Engineer: The nanobody covers a helical surface and adjoining loops on an HTH hxlR-type domain-containing protein from Theionarchaea archaeon DG-70.

Target: MIGNEGEKDGMTGKRNKNFLKLLGSKGTADILLYLEEHGATQHKEFDLPISRFTLDERLRQLLKFGLITHRLTRENVKKEWYEITDAGRKTVKHLKRLIEISAPTKAGREDE

Starting binder, numbered sequentially rather than by an antibody scheme: QVQLQESGGGLVQAGGSLRLTCALSERDPRIKTFGWFRQPPGKEREFVASLITSFDIPHYTDSVKGRFTISRDNAENTLYLQMNSLKTEDTAVYYCAASRWVLAVDRSDFAYWGQGTQVTVSS

Here is the predicted structure of the unmutated complex.
Amino acid sequence: MIGNEGEKDGMTGKRNKNFLKLLGSKGTADILLYLEEHGATQHKEFDLPISRFTLDERLRQLLKFGLITHRLTRENVKKEWYEITDAGRKTVKHLKRLIEISAPTKAGREDE
Amino acid sequence: QVQLQESGGGLVQAGGSLRLTCALSERDPRIKTFGWFRQPPGKEREFVASLITSFDIPHYTDSVKGRFTISRDNAENTLYLQMNSLKTEDTAVYYCAASRWVLAVDRSDFAYWGQGTQVTVSS
Repeated sequence: MIGNEGEKDGMTGKRNKNFLKLLGSKGTADILLYLEEHGATQHKEFDLPISRFTLDERLRQLLKFGLITHRLTRENVKKEWYEITDAGRKTVKHLKRLIEISAPTKAGREDE
Repeated sequence: QVQLQESGGGLVQAGGSLRLTCALSERDPRIKTFGWFRQPPGKEREFVASLITSFDIPHYTDSVKGRFTISRDNAENTLYLQMNSLKTEDTAVYYCAASRWVLAVDRSDFAYWGQGTQVTVSS
């Protein structure tokens, strides 16, 4: 029974489906690449063409899967920021390769 | 804001080649995808090719794969479409476009458009 259940009461299959859905969702790659480029980013600093509702939903999903982290300090000026994790960086690399597979540009597999 | 201007269109015999050029008025690091669309006579504007800047990955509609190549020159702030082995079916107004989305898939994802350049392929 490989891939049906994992560490929790049969939720592994739904988690995997939700992860793949997240990777294909609008804004996911944009957020991860933004964090790779700019580093630690406050919620208000995301300069992306994403509605606030969509941004909040994607950030929540990315946090759930451990692709980003969210930090908050209790100093007199409220400071919060997001950072990409190692898992997030790996996800971007794999996403790039998957996209390359679907769209071979030189037909390089033909003339390499 | 960035403005796009196409050039290089014209009349060409089937089997010939053209190179379309799209000049961008300024570099905008928020642009994540460039695209070429075309509008054949009496038809809707359709996707031709795109280039994802952060991955440097092109995509092509099936009918142009192996014949068309999208590329860019960052130093000259210019996007290109090399069109080889042209067919009469390639006759259209060609538009360059730009998007702030990394994975722009639909026409509605592109916020910046050029005026278009006519390509006519005669038999």

Analyst: Every structure and every effect on binding here is a computational judgment from a structure prediction model, not a measurement.

Engineer: The first variant combines I57V in CDR2 with R100F in CDR3. What happens?

Analyst: Ile57 rests on target Ile99 and Glu100. Arg100 lies against target Pro49 and holds Asp47 by a salt bridge and a hydrogen bond to its backbone. Predicted affinity falls sharply, and no reliable pose emerges. Phenylalanine cannot make those polar bonds, a likely cause, though the smaller valine may contribute.

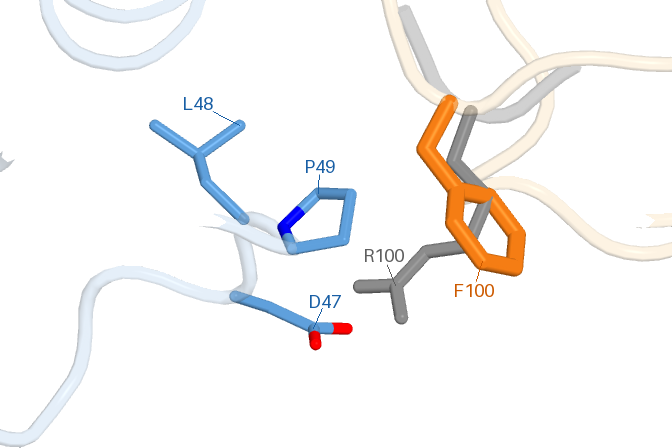
R100F beside target Asp47 and Pro49, with the old side chain gray, the new one orange and target residues blue. Only one of the repeated predictions is pictured each time, with dashes for its possible hydrogen bonds; the description keeps to bonds found in a majority of the models.

Engineer: What about F55Q with V102L?

Analyst: Phe55 sits among target Leu33, Val92, Lys96 and Ile99. Val102 touches target Ala29, Asp30 and Leu33, its backbone hydrogen-bonding to Asp30. This is a large predicted loss, with no dependable pose. Glutamine probably suits the greasy patch poorly, and leucine may crowd the helix.

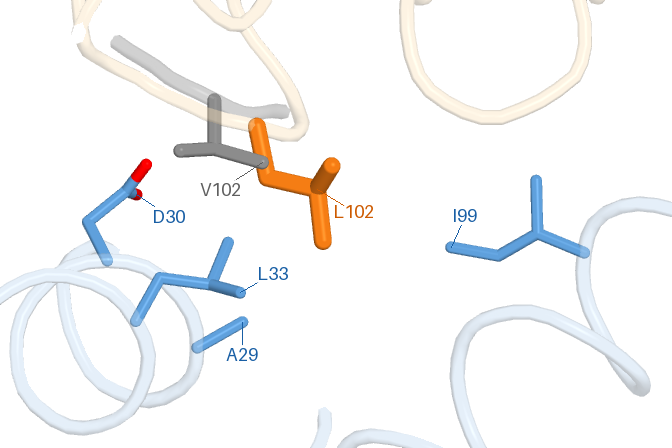
V102L near target Ala29, Asp30 and Leu33.

Engineer: And H59K, R100K, V102S and D109E together?

Analyst: Besides the Arg100 and Val102 contacts, this involves His59, against target Ala103, and Asp109, salt-bridged to target Lys26. The variant is far less likely to bind, by the model, and its placement is uncertain. Preserving charge may not preserve geometry, and serine offers less nonpolar surface. The starting design remains the incumbent.

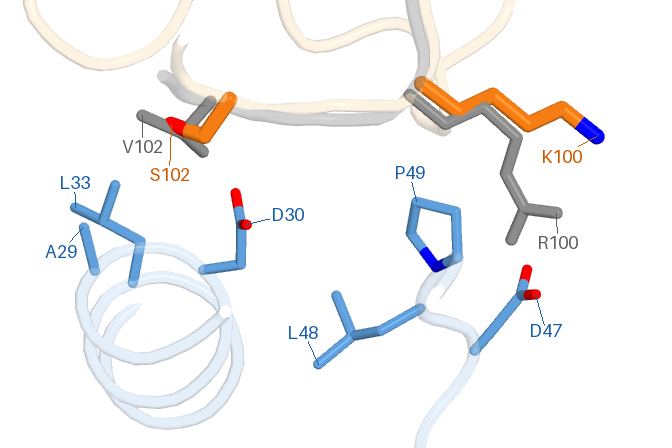
V102S and R100K with target Ala29, Asp30, Leu33 and Asp47.

Engineer: How do F55W and V105L fare?

Analyst: Phe55 occupies the patch around target Leu33, while Val105 has no steady contact. Predicted affinity rises, and both edits enter the incumbent. Trp55 keeps target Leu33, Lys96 and Ile99 and trades Val92 for Leu95. The larger ring plausibly fills the space between helices better, although V105L could also matter.

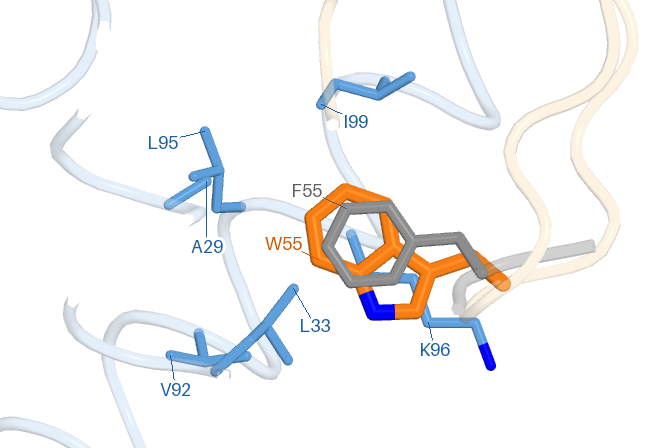
F55W among target Leu33, Val92, Leu95, Lys96 and Ile99.

Engineer: What follows from S54E, I57L, P58K and R100F?

Analyst: Ser54 grazes target Leu33, Pro58 grazes target Ala103, and Ile57 and Arg100 hold their original contacts. Predicted affinity is much lower, without a trustworthy pose. Losing the bonds to target Asp47 is again a suspect, but the four edits cannot be separated.

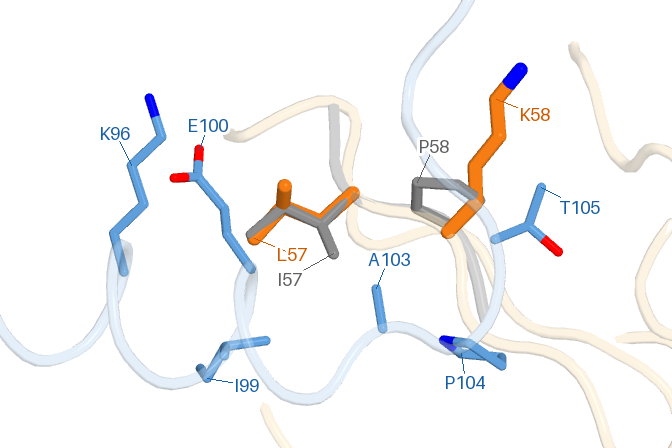
I57L and P58K near target Ile99, Glu100 and Ala103.

Engineer: And T53I with W101Y?

Analyst: Thr53 makes no steady contact; Trp101 lies across target Lys26, Gly27, Asp30, Pro49 and Ile50. The pair is computed to be favorable and joins the incumbent. The pose shifts: Tyr101 keeps target Lys26, Pro49 and Ile50 and hydrogen-bonds to the Pro49 backbone, while binder Leu103 gains target Ala29. Tyrosine may suit this loop by combining ring packing with a well-placed hydroxyl, though the share of T53I is unknown.

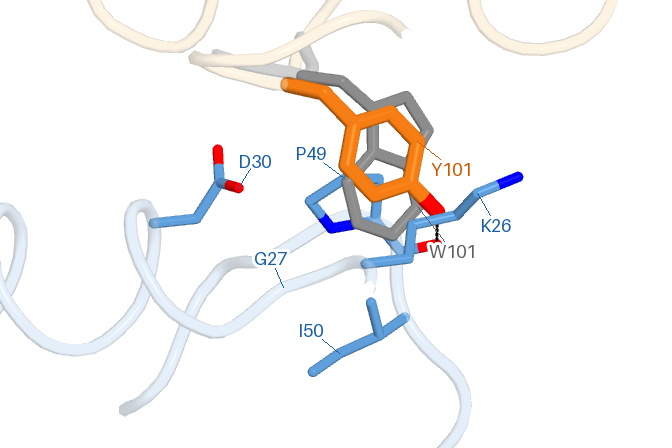
W101Y beside target Lys26, Pro49 and Ile50.

Engineer: What do W55V and H59L do?

Analyst: Trp55 fills the patch between target helices, and His59 touches target Ala103. Predicted affinity falls steeply, leaving no credible pose. Valine is probably too short to replace the ring; the histidine may be missed too.

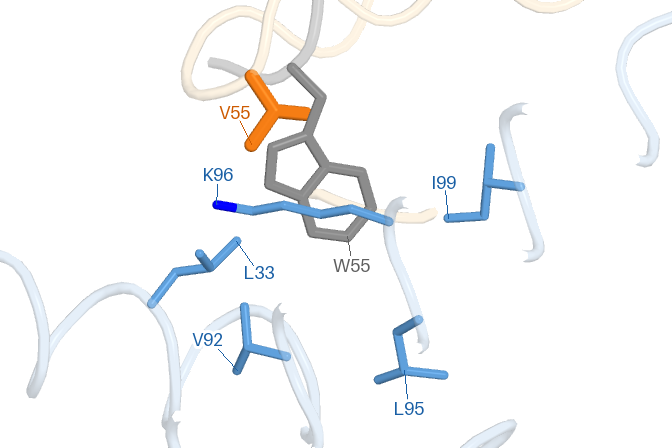
W55V among target Leu33, Leu95, Lys96 and Ile99.

Engineer: How about K32R with S54K?

Analyst: Lys32, in CDR1, forms a salt bridge with target Glu37; Ser54 now has no steady contact. Predicted affinity is essentially unchanged, so neither edit is kept. Arg32 preserves the bridge and Lys54 leans on target Leu33, apparently adding little.

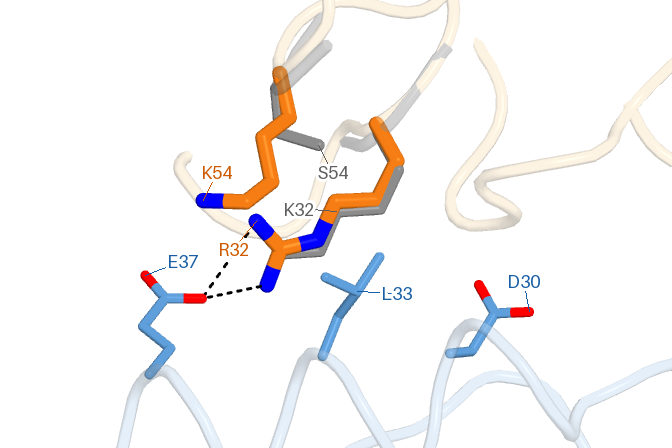
K32R and S54K near target Leu33 and Glu37.

Engineer: And R30E with R100Y?

Analyst: In the incumbent, both arginines form salt bridges with target Asp47. The result is a large predicted loss and an unresolved pose. Both positive partners disappear, and glutamate probably repels the aspartate.

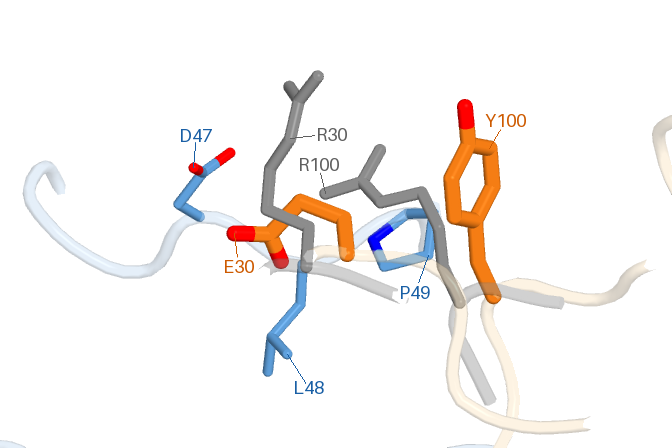
R100Y and R30E around target Asp47 and Pro49.

Engineer: What of K32N with R100K?

Analyst: Lys32 pairs with target Glu37, and Arg100 with target Asp47. By the model, binding is far less likely, and no pose is convincing. Asparagine lacks the charge, and lysine may be unable to grip side chain and backbone together as arginine does.

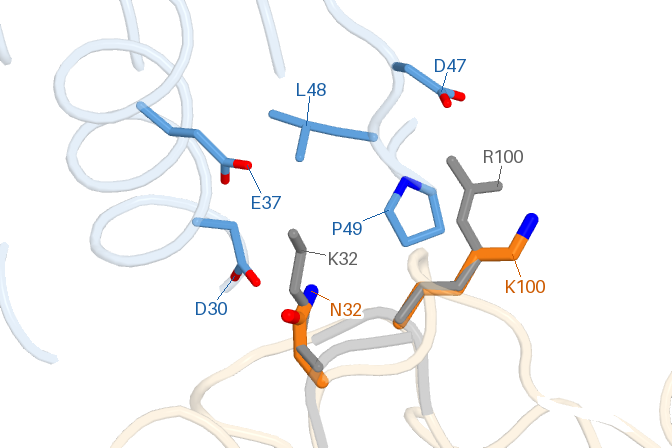
R100K and K32N with target Glu37 and Asp47.

Engineer: Suppose the edits are R30Y, R100T, L103K and D109N?

Analyst: The arginines hold target Asp47, Leu103 touches target Ala29 and Ile99, and Asp109 pairs with target Lys26. The set is computed to be strongly unfavorable, with no reliable placement. Removing salt bridges while putting charge on a nonpolar surface is the likely cost.

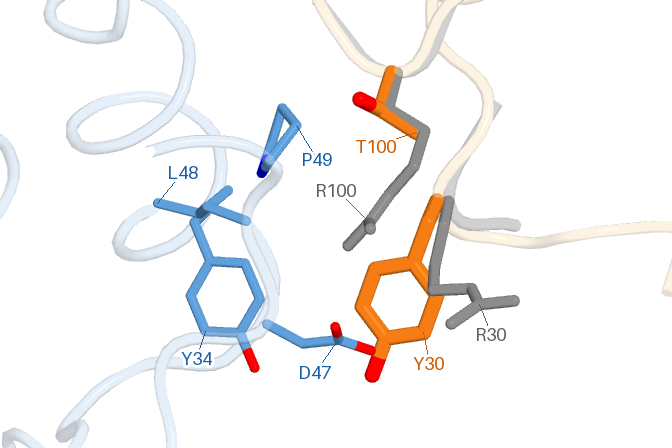
R30Y and R100T laid onto the earlier design's pose, near target Tyr34 and Asp47.

Engineer: And I52L, W55Y, Y101N and D109L?

Analyst: Ile52 brushes target Ile99, Trp55 and Tyr101 supply aromatic packing, and Asp109 bridges to target Lys26. Predicted affinity is far lower and the pose uncertain. Reduced ring surface and the missing charge could each contribute.

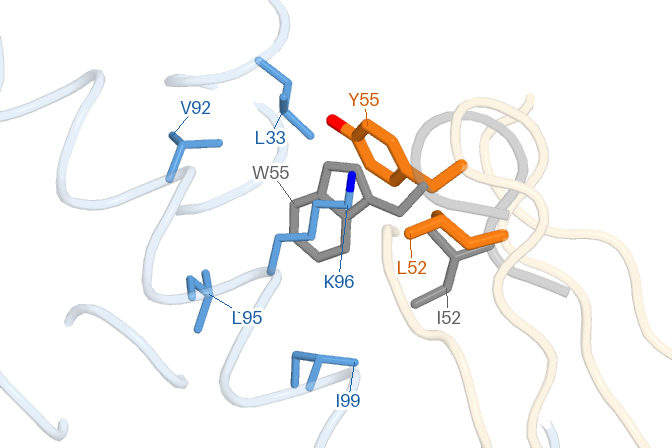
W55Y and I52L laid onto the earlier design's pose, near target Leu33 and Ile99.

Engineer: What happens with W55F and I57L?

Analyst: Trp55 contacts target Leu33, Leu95, Lys96 and Ile99; Ile57 contacts target Ile99 and Glu100. Predicted affinity falls a long way. Phe55 recovers its starting contacts, Leu57 keeps the same partners, and binder Val102 gains target Ala29. These contacts do not explain so large a loss.

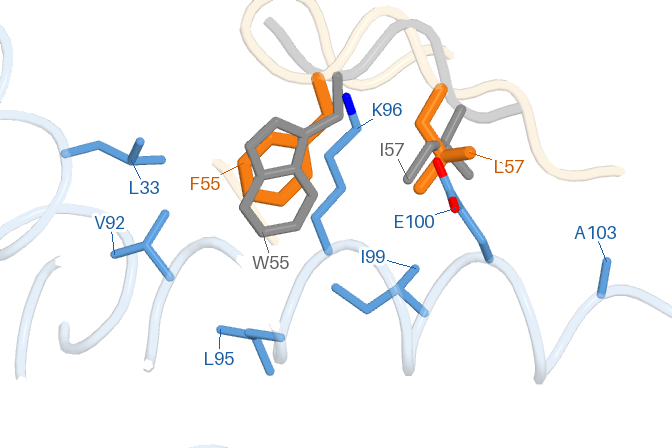
W55F and I57L against target Leu33, Lys96, Ile99 and Glu100.

Engineer: And P58Y with R100Y?

Analyst: Pro58 skims target Ala103 and Lys106, while Arg100 engages target Asp47 and Pro49. The predicted loss is large, so the incumbent stands. Tyr58 hardly reaches the target, and Tyr100 retains only target Pro49. Binder Lys32 loses its salt bridge, and Tyr101 lets go of target Pro49 while gaining Gly27. This suggests Arg100 helps position other contacts.

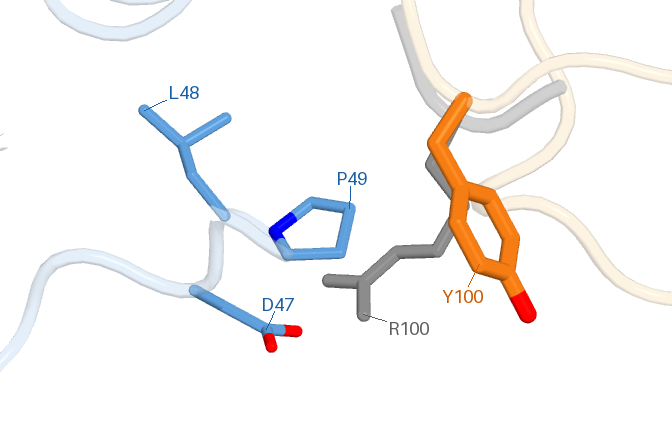
R100Y beside target Asp47, Leu48 and Pro49.

Engineer: How do K32R, T33V, S54K and P58I fare?

Analyst: Lys32 bridges to target Glu37; binder Thr33 and Ser54 have no steady contact, and Pro58 only glancing ones. Predicted affinity is higher, and all four enter the incumbent. Arg32 and Lys54 now both pair with target Glu37, Lys54 also touches target Leu33, and binder Val102 moves its packing from target Asp30 to Ala29. Since K32R with S54K was neutral, T33V, P58I or both seem to matter, perhaps by reshaping the loops, as neither makes firm contact.

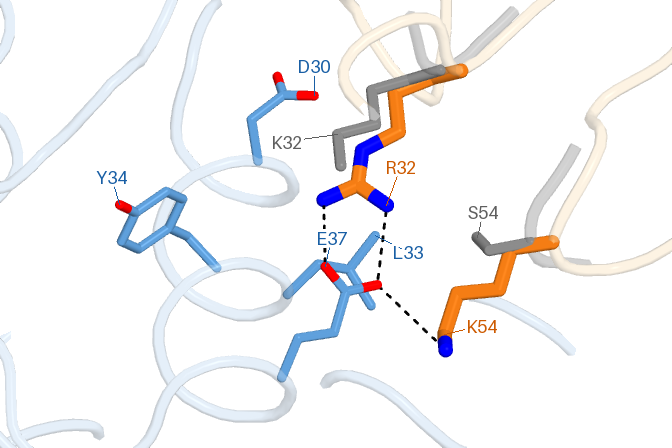
K32R and S54K with target Leu33, Tyr34 and Glu37.

Engineer: What about R32K, V33T, I53T and Y101W?

Analyst: These restore starting residues. Arg32 pairs with target Glu37, Tyr101 bonds to the target's Pro49 backbone, and binder Val33 and Ile53 lack steady contacts. Predicted affinity falls sharply. The pose shifts, both Glu37 bridges and the Pro49 hydrogen bond vanish, and binder Val102 and Leu103 leave target Ala29. Added packing on target Asp30 and Asp47 apparently cannot compensate.

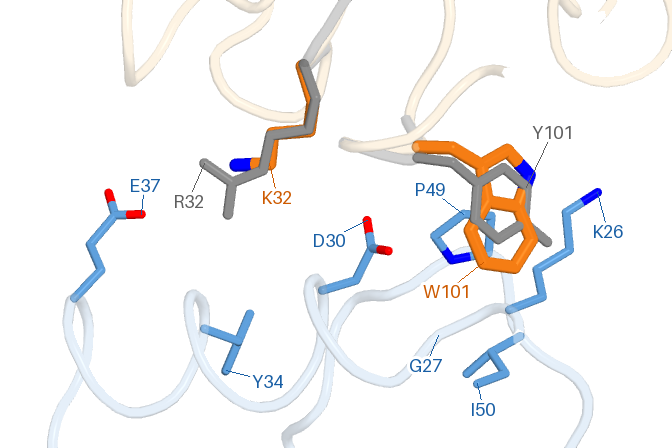
Y101W and R32K near target Lys26, Glu37 and Pro49.

Engineer: Which design is best overall?

Analyst: The incumbent carrying K32R, T33V, T53I, S54K, F55W, P58I, W101Y and V105L. Its predicted affinity is far higher than at the start, and its interface is modelled with confidence.

Final binder: QVQLQESGGGLVQAGGSLRLTCALSERDPRIRVFGWFRQPPGKEREFVASLIIKWDIIHYTDSVKGRFTISRDNAENTLYLQMNSLKTEDTAVYYCAASRYVLALDRSDFAYWGQGTQVTVSS

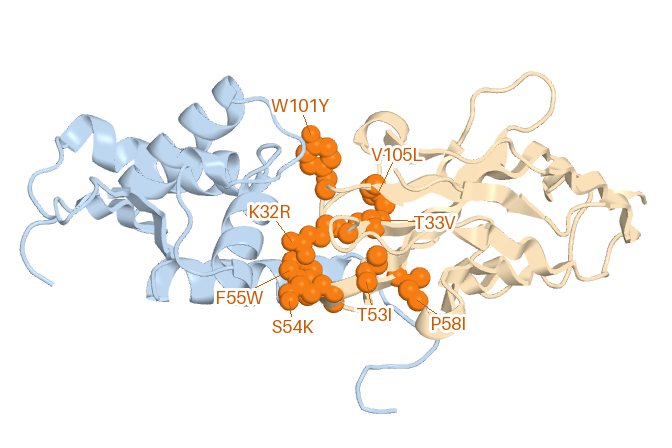
The final complex, with the target pale blue, the binder pale orange and side chains that differ from the start as orange spheres.

Engineer: What does this target want from a binder?

Analyst: The predictions favor nonpolar packing on the helices, flanked by matched charges. On the binder, that means a large aromatic, Trp55, against target Leu33 and Lys96, with aliphatic Ile57, Val102 and Leu103 covering target Ala29, Leu33 and Ile99, and His59 on target Ala103. Binder Arg30 and Arg100 pair with target Asp47, binder Arg32 and Lys54 with target Glu37, and binder Asp109 with target Lys26. Tyr101 offers both a ring and a hydrogen bond to the target's Pro49 loop.

They disfavor replacing Arg100, even with lysine, shrinking position 55, making the nonpolar contacts polar, or stripping the salt bridges. Every variant carries several edits, so these preferences are inferred from combinations, and positions with little target contact may matter too.